# Recognizing an acidic helix on an archaeal DUF2299 protein

A surface rich in carboxylates poses a chemical problem: its groups are well solvated, and a binder that covers them must compensate for the water it displaces. This site, on an archaeal DUF2299 domain-containing protein, combined an acidic helix with neighbouring loops. An 85-residue minibinder met it with a β-sheet.

Target sequence: MTFCADFYEAVDELSEYVKKRYGLDVKEISRINCNEKTESELRGVIVRGKKPVIFVRAVCDGETCRIGFKFKTSAKKKHEIEELYKEEFGTTLPEFLGYKLFGDLDPVREVAPLCVVEEDLKEVERCFNKLLKILERSKVLVPPKKKVRRLEKALID

Starting binder: MSELEREIREEFKDELRELVKRMAKEEPRSAKIELKIGSYKVELRLREFSDGTIIFYFVLKDEDGNVDVTKFEISEEEFEELLSQ

Folding the sequences together gives this model.
């Protein structure tokens, strides 16, 4: 029971973060069916205006969560993402898990970086943060470039 | 504000006030209370997010393990009002 609420909190944090940092919204396509004895699922999409940019899916089975971001990419960008994934996670991107998570993953035109983590709020939030880091480093997500960004960098340093 | 949100606010006003008082301490920026109402387990949560938004979560778990979450934003005005009581 506690984890279903934890998961809602993690999704709300993701939504607030992507809105604040990238000006994007997270929309749910289907609601999490939270049952602590079976399986819980989220399907969502990060949009720019009305345009889908990234499809989000999380499936939690009471012990672990499989969480992924699926998006369209080029072969060059896919290779870059796979290298960044190795750097961030220390392992090769598990392609078969991506197919299981999304079902309709196009192996040529799409990529789905993903985590398999324990069913725990901190682990889910860490997963989201690591995946977002890869997307930012690969420029799939780009923060604002104007004076506000310059000011934020000055304050952080 | 939906009728359900209004009913939850009224029914659990004392718990919400307690959550606000706990969250108003510098860290952590969240608080929760667990209750049992009949055969249901109820969890009330309050959390402040990085943009300053405050969300209240009403978590209802039945005996079969089904979990239903109702959530709504707590305005700055409502937060300060509850904190002052």
């Amino acid at each position: 029971m506690t984890f279903c609420a934890d998961f809602y909190e993690a999704v709300d944090e993701l939504s607030e973060y992507v809105k604040k940092r990238y000006g994007l919204d997270v929309k749910e396509i289907s609601r999490i069916n939270c049952n602590e004895k079976t399986e819980s699922e989220l399907r969502g999409v990060i949009v720019r205006g009305k345009k889908p940019v990234i499809f989000v899916r999380a499936v939690c089975d009471g012990e672990t969560c499989r969480i992924g971001f699926k998006f369209k990419t080029s072969a060059k960008k896919k290779h870059e993402i796979e290298e960044l994934y190795k750097e961030e996670f220390g392992t090769t991107l598990p392609e078969f898990l991506g197919y299981k998570l999304f079902g309709d993953l196009d192996p040529v035109r799409e990529v789905a970086p993903l985590c398999v983590v324990e069913e725990d709020l901190k682990e889910v939030e860490r997963c989201f943060n690591k995946l977002l880091k890869i997307l930012e480093r690969s420029k799939v997500l780009v923060p604002p470039k104007k004076k506000v960004r310059r000011l934020e960098k000055a304050l952080i340093d | 504000m939906s009728e359900l949100e209004r009913e939850i606010r009224e029914e659990f006003k004392d718990e919400l006030r307690e959550l606000v008082k706990r969250m108003a301490k510098e860290e952590p920026r969240s608080a929760k209370i667990e209750l049992k109402i009949g055969s249901y387990k109820v969890e009330l949560r309050l959390r402040e997010f990085s943009d300053g938004t405050i969300i209240f979560y009403f978590v209802l778990k039945d005996e079969d393990g089904n979990v239903d979450v109702t959530k709504f934003e707590i305005s700055e005005e409502e937060f300060e009002e509850l904190l002052s009581q």

All structures and binding effects here were computed and would need experimental confirmation. Each trial made one or two swaps in the binder and was compared with the best design so far.

## Trial 1: p.Arg47Asn and p.Ser50Phe

With p.Arg47Asn and p.Ser50Phe, the variant was predicted to bind less well than the starting design. Binder Arg47, on strand 2, had formed salt bridges with target Glu9, Glu13 and Glu125, while loop residue Ser50 only grazed target Lys20. No reliable pose emerged. Lost charge pairing was a plausible cause, but the swaps were not separated.

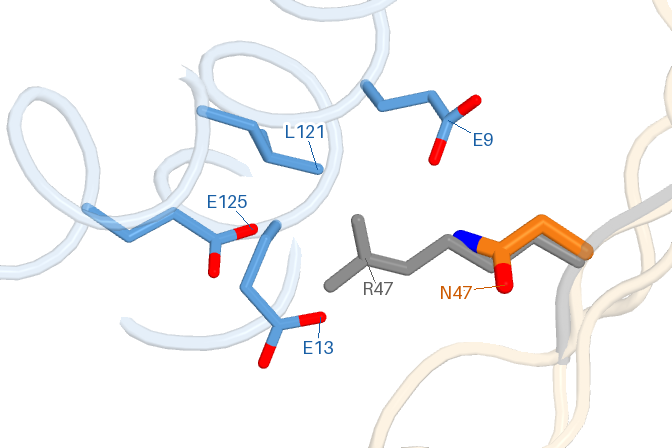
p.Arg47Asn overlaid on the earlier pose near target Glu9, Glu13 and Glu125, with the old side chain gray, the new orange and target residues blue. Each close-up shows one of several predicted models, with close polar atoms joined by dashes; the discussion ignores those that don't recur across predictions.

## Trial 2: p.Val59Met

The swap p.Val59Met was classed as lowering predicted affinity. Binder Val59, on strand 3, had rested against target Ala5. The methionine variant could not be placed with confidence, perhaps because this spot suited a compact side chain.

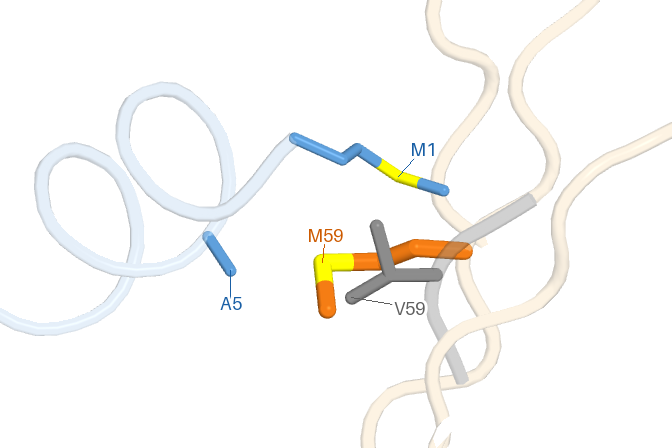
p.Val59Met beside target Met1 and Ala5.

## Trial 3: p.Arg45Met and p.Phe49Tyr

The binder with p.Arg45Met and p.Phe49Tyr underperformed the starting design in the model. On strand 2, Arg45 had paired with target Asp6 and Glu9 and hydrogen-bonded to the Thr2 backbone, while binder Phe49 lay against target Asp12 and Glu13. Methionine could not supply those salt bridges, but the pose was uncertain and either swap might have been responsible.

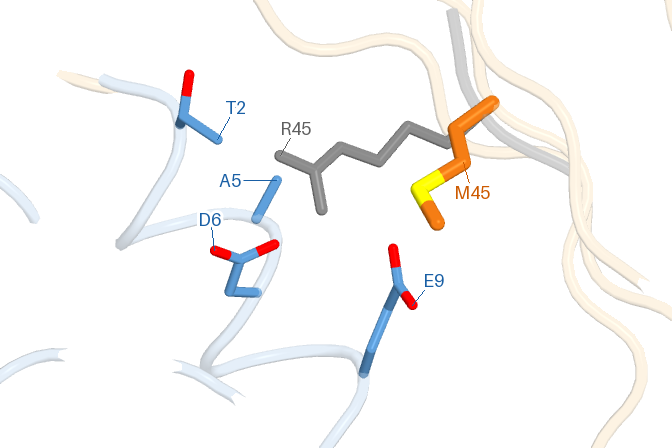
p.Arg45Met overlaid on the earlier pose near target Thr2, Ala5, Asp6 and Glu9.

## Trial 4: p.Arg45Val and p.Val67Ala

When p.Arg45Val and p.Val67Ala were made, predicted recognition deteriorated. Besides removing the same charge, this trial shortened binder Val67, which had packed from strand 4 against target Met1, Cys4, Cys34 and Glu36. Both changes could have contributed, and no dependable pose was found.

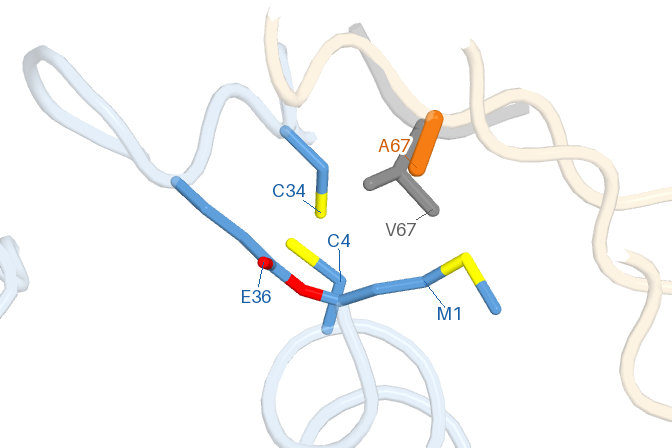
p.Val67Ala overlaid on the earlier pose near target Met1, Cys4, Cys34 and Glu36.

## Trial 5: p.Phe49His

The swap p.Phe49His gave a predicted affinity gain and was carried forward. Histidine kept phenylalanine's packing against target Asp12 and Glu13, reached Glu9 and hydrogen-bonded to Glu13. Binder Ser50 also gained backbone and side-chain hydrogen bonds to that glutamate. Imidazole apparently suited the acidic surface by offering both a flat ring and a hydrogen-bond donor.

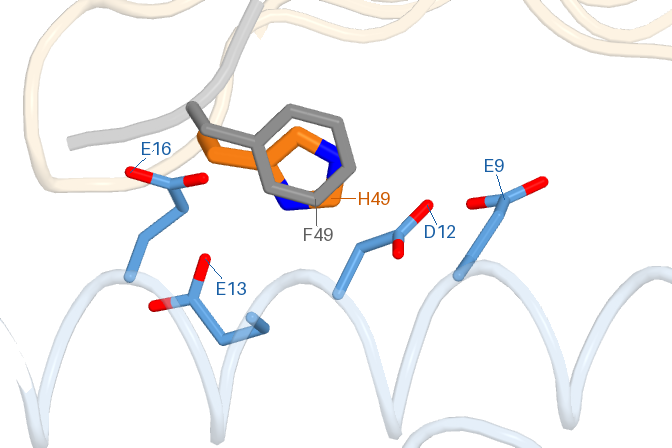
p.Phe49His among target Glu9, Asp12, Glu13 and Glu16.

## Trial 6: p.Asn66Gln

With p.Asn66Gln, the best design so far remained by far the better predicted binder. Binder Asn66, on strand 4, had hydrogen-bonded to Asn35 in a target loop. Glutamine kept the amide but yielded no trustworthy pose, suggesting that side-chain length mattered.

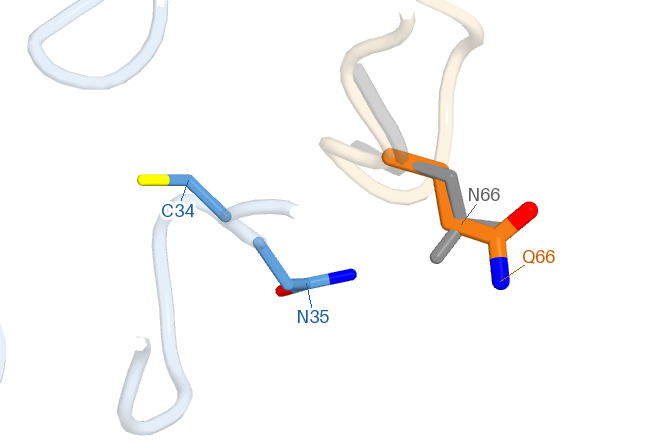
p.Asn66Gln overlaid on the earlier pose near target Cys34 and Asn35.

## Trial 7: p.Ile55Met

The swap p.Ile55Met was classed as strongly reducing predicted affinity. Binder Ile55, on strand 3, had leaned on target Asp12, and the variant's placement was unresolved. That contact hardly explained so large a loss; β-branched isoleucine may also have steadied the sheet.

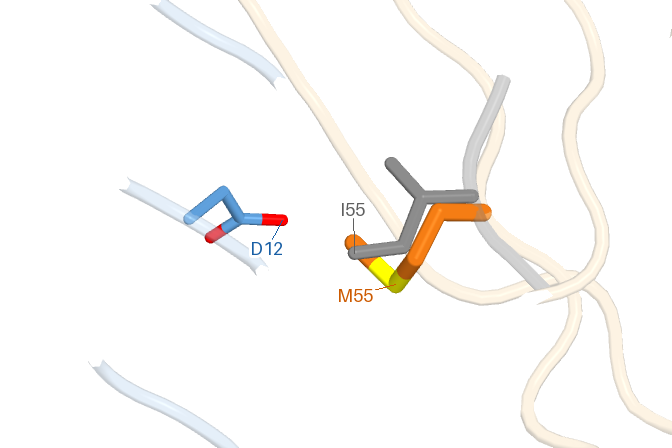
p.Ile55Met beside target Asp12.

## Trial 8: p.Tyr57Phe and p.Asp64Glu

The binder with p.Tyr57Phe and p.Asp64Glu fell far short of the best design so far in predicted binding. Its Tyr57, on strand 3, had covered target Tyr8, Glu9 and Asp12 and hydrogen-bonded to Asp12. Binder loop residue Asp64 had made a backbone hydrogen bond to target Asn35. The missing hydroxyl was a possible cause, but with paired swaps and no settled pose this remained conjecture.

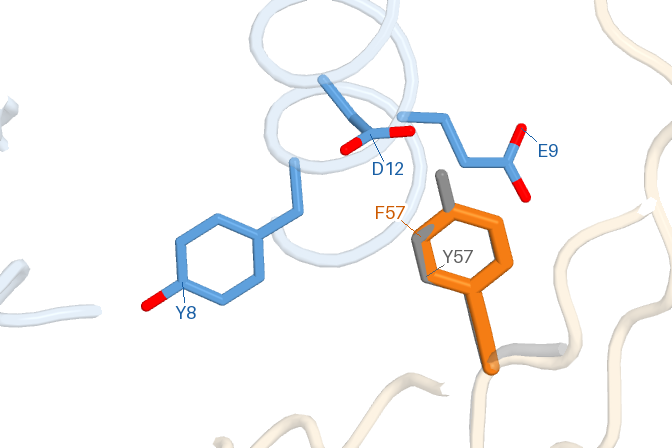
p.Tyr57Phe near target Tyr8, Glu9 and Asp12.

## Trial 9: p.Asp51Ser

Once p.Asp51Ser was made, predicted recognition improved, and the swap was kept. Binder loop residue Asp51 had held a negative charge close to target Glu16. Serine hydrogen-bonded to that glutamate instead, as did binder Thr53, and binder His49 now packed against it. Replacing repulsion with a neutral donor probably let the loop settle onto the helix.

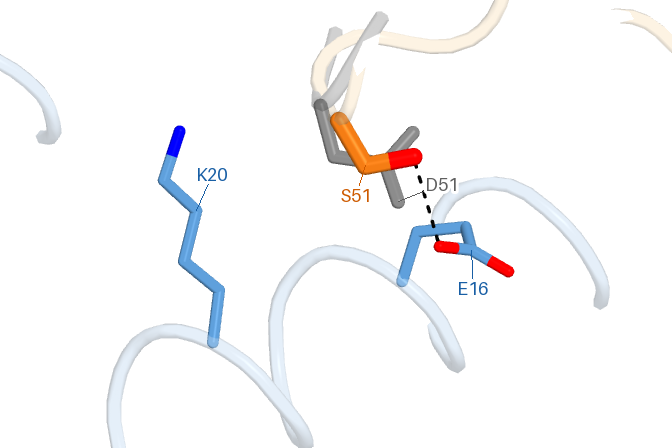
p.Asp51Ser near target Glu16 and Lys20.

## Trial 10: p.Asp64Gln

The swap p.Asp64Gln left predicted affinity about level and was not kept. Both side chains merely brushed target Asn35 and Lys37, although binder Val67 lost contact with target Thr2. Charge seemed to matter little at this peripheral position.

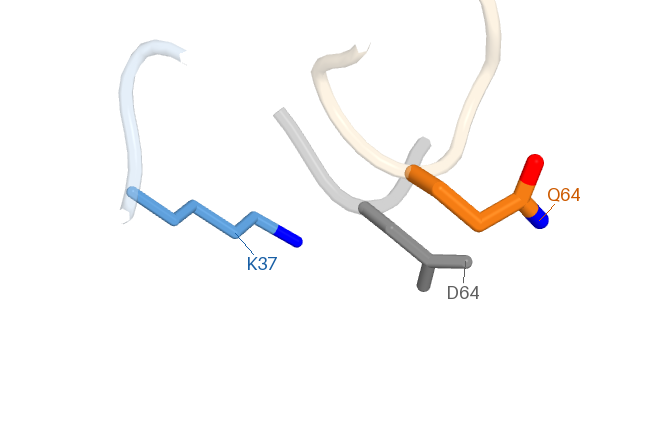
p.Asp64Gln beside target Lys37.

## Trial 11: p.Val69Pro

With p.Val69Pro, the variant was predicted to bind far less well than the best design so far. Binder Val69 had packed against target Tyr8. Proline lacks a backbone NH and may have distorted strand 4, though no credible pose was available to show this.

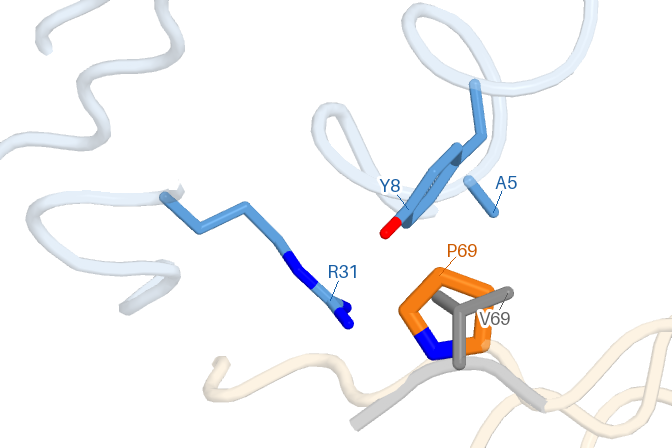
p.Val69Pro overlaid on the earlier pose near target Ala5, Tyr8 and Arg31.

## Trial 12: p.Tyr57His

The swap p.Tyr57His was classed as a large loss of predicted affinity. Histidine retained the hydrogen bond to target Asp12 and contact with Glu9, but traded packing on Asp12 for Tyr8. Binder His49 lost contact with target Glu9, while binder Asp68 gained a salt bridge to target Arg31. These shifts did not clearly explain the loss; tyrosine's size may have mattered alongside its hydroxyl.

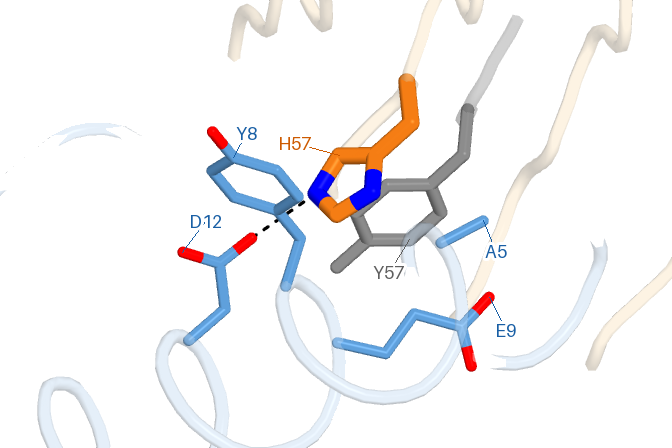
p.Tyr57His among target Ala5, Tyr8, Glu9 and Asp12.

## Trial 13: p.Thr53Leu and p.Val59Met

The binder with p.Thr53Leu and p.Val59Met trailed the best design so far by a wide predicted margin. Leucine removed the strand 3 hydroxyl that had bonded to target Glu16, and methionine again replaced the valine facing target Ala5. The pose was indeterminate. Because p.Val59Met had already been unfavorable alone, leucine's share was unknown.

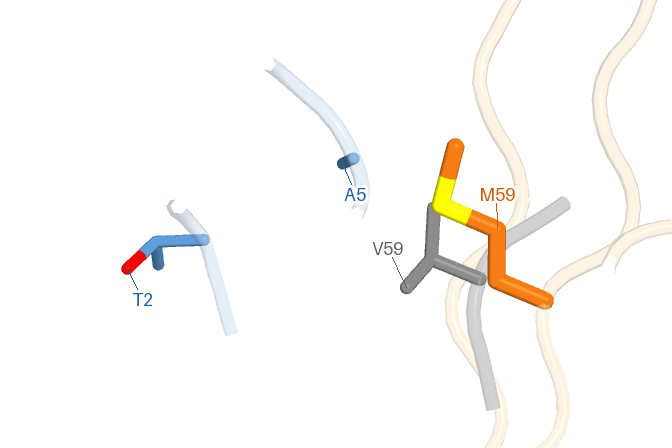
p.Val59Met near target Thr2 and Ala5.

## Trial 14: p.His49Phe and p.Tyr57Arg

When p.His49Phe and p.Tyr57Arg were made, predicted recognition deteriorated sharply. The first undid a favorable swap, removing a donor to target Glu13. The second replaced the ring over target Glu9 and Asp12 with a flexible cation. No convincing pose resulted, so added positive charge did not appear to compensate for the combined changes.

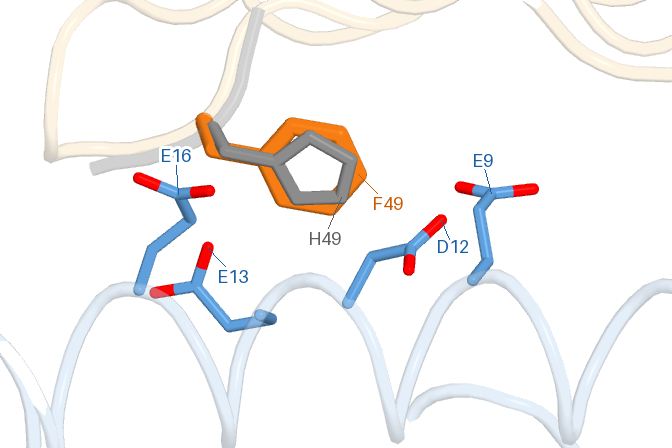
p.His49Phe overlaid on the earlier pose near target Glu9, Asp12, Glu13 and Glu16.

## Trial 15: p.Asn66Met

The swap p.Asn66Met brought a large predicted affinity loss and left the pose in doubt. Methionine lacked the amide that had bonded to target Asn35. Taken with the glutamine result, this suggested a need for a short polar side chain.

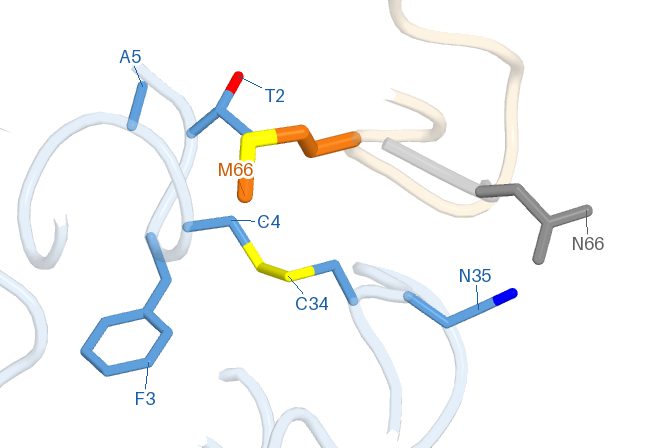
p.Asn66Met overlaid on the earlier pose near target Cys4, Ala5, Cys34 and Asn35.

## Trial 16: p.Lys32Ser

With p.Lys32Ser, the best design so far was roughly matched in predicted binding and stayed in place. Binder Lys32, on strand 1, had only skimmed target Met1, and serine made no persistent contact. Binder Val69 picked up packing against target Ala5, with no evident benefit.

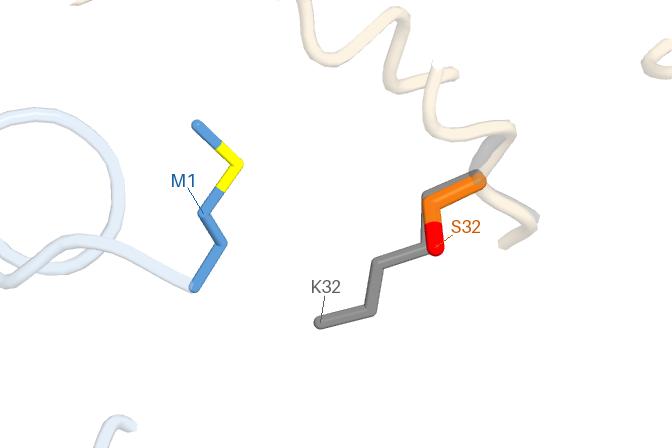
p.Lys32Ser near target Met1.

## Trial 17: p.Glu34Arg and p.Lys71Arg

Together, p.Glu34Arg and p.Lys71Arg were classed as enhancing predicted affinity, and both were kept. On strand 4, binder Arg71 preserved lysine's salt bridge to target Asp12 but packed against Tyr8 instead. On strand 1, binder Arg34 lightly touched target Met1, where glutamate had made no lasting contact. Binder Ser51 gained packing on target Lys20, and binder Val67 lost it on target Thr2. Either the broad guanidinium at position 71 or the charge reversal near an acidic surface could have helped.

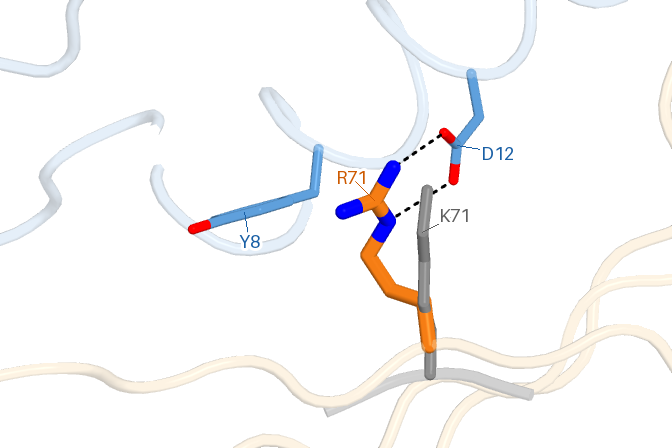
p.Lys71Arg beside target Tyr8 and Asp12.

## Trial 18: p.Arg47Ile

The binder with p.Arg47Ile greatly underperformed the best design so far in the model. Isoleucine still packed against target Glu9, but the salt bridges to Glu9, Glu13 and Glu125 vanished, and binder Val67 lost packing on target Cys34. Consistent with the asparagine variant, this pointed to a need for a long cation.

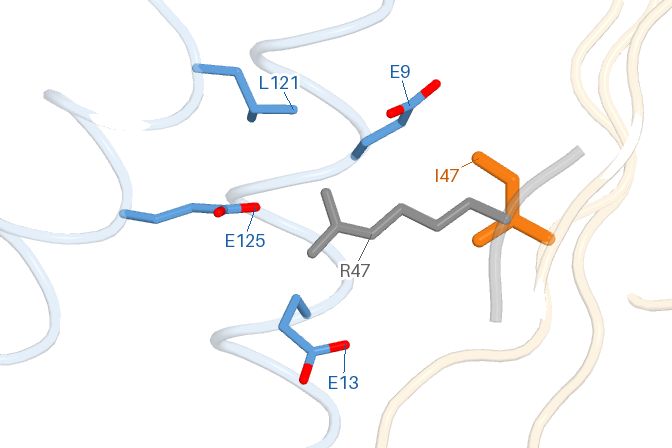
p.Arg47Ile near target Glu9, Glu13, Leu121 and Glu125.

## What the target asked of a binder

The best design overall came from trial 17 and carried p.Glu34Arg, p.Phe49His, p.Asp51Ser and p.Lys71Arg. It was predicted to bind far better than the start, with a confidently modelled interface.

Final binder: MSELEREIREEFKDELRELVKRMAKEEPRSAKIRLKIGSYKVELRLREHSSGTIIFYFVLKDEDGNVDVTRFEISEEEFEELLSQ

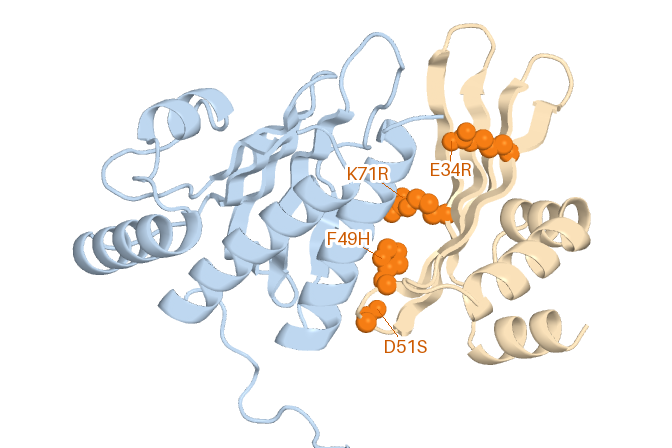
The final complex, with the target pale blue, the binder pale orange and side chains differing from the start as orange spheres.

The predictions favored long cations facing the target's acids: binder Arg47 above all, with Arg45 and Arg71 supported only by paired swaps. Around target Glu13 and Glu16, they favored the hydrogen-bond donors of binder His49, Ser50, Ser51 and Thr53. Binder Tyr57 supplied a large ring with a hydroxyl for target Asp12, flanked by β-branched Ile55, Val59 and Val69. At the target loop, binder Asn66 provided a short amide, Lys61 a salt bridge to target Glu36, and Gly65 and Val67 backbone hydrogen bonds.

The predictions disfavored an acid beside target Glu16, loss of charge at binder position 47, proline at 69, and longer or more flexible side chains at 55, 59 and 66. Binder positions 32 and 64 tolerated the single swaps tried there.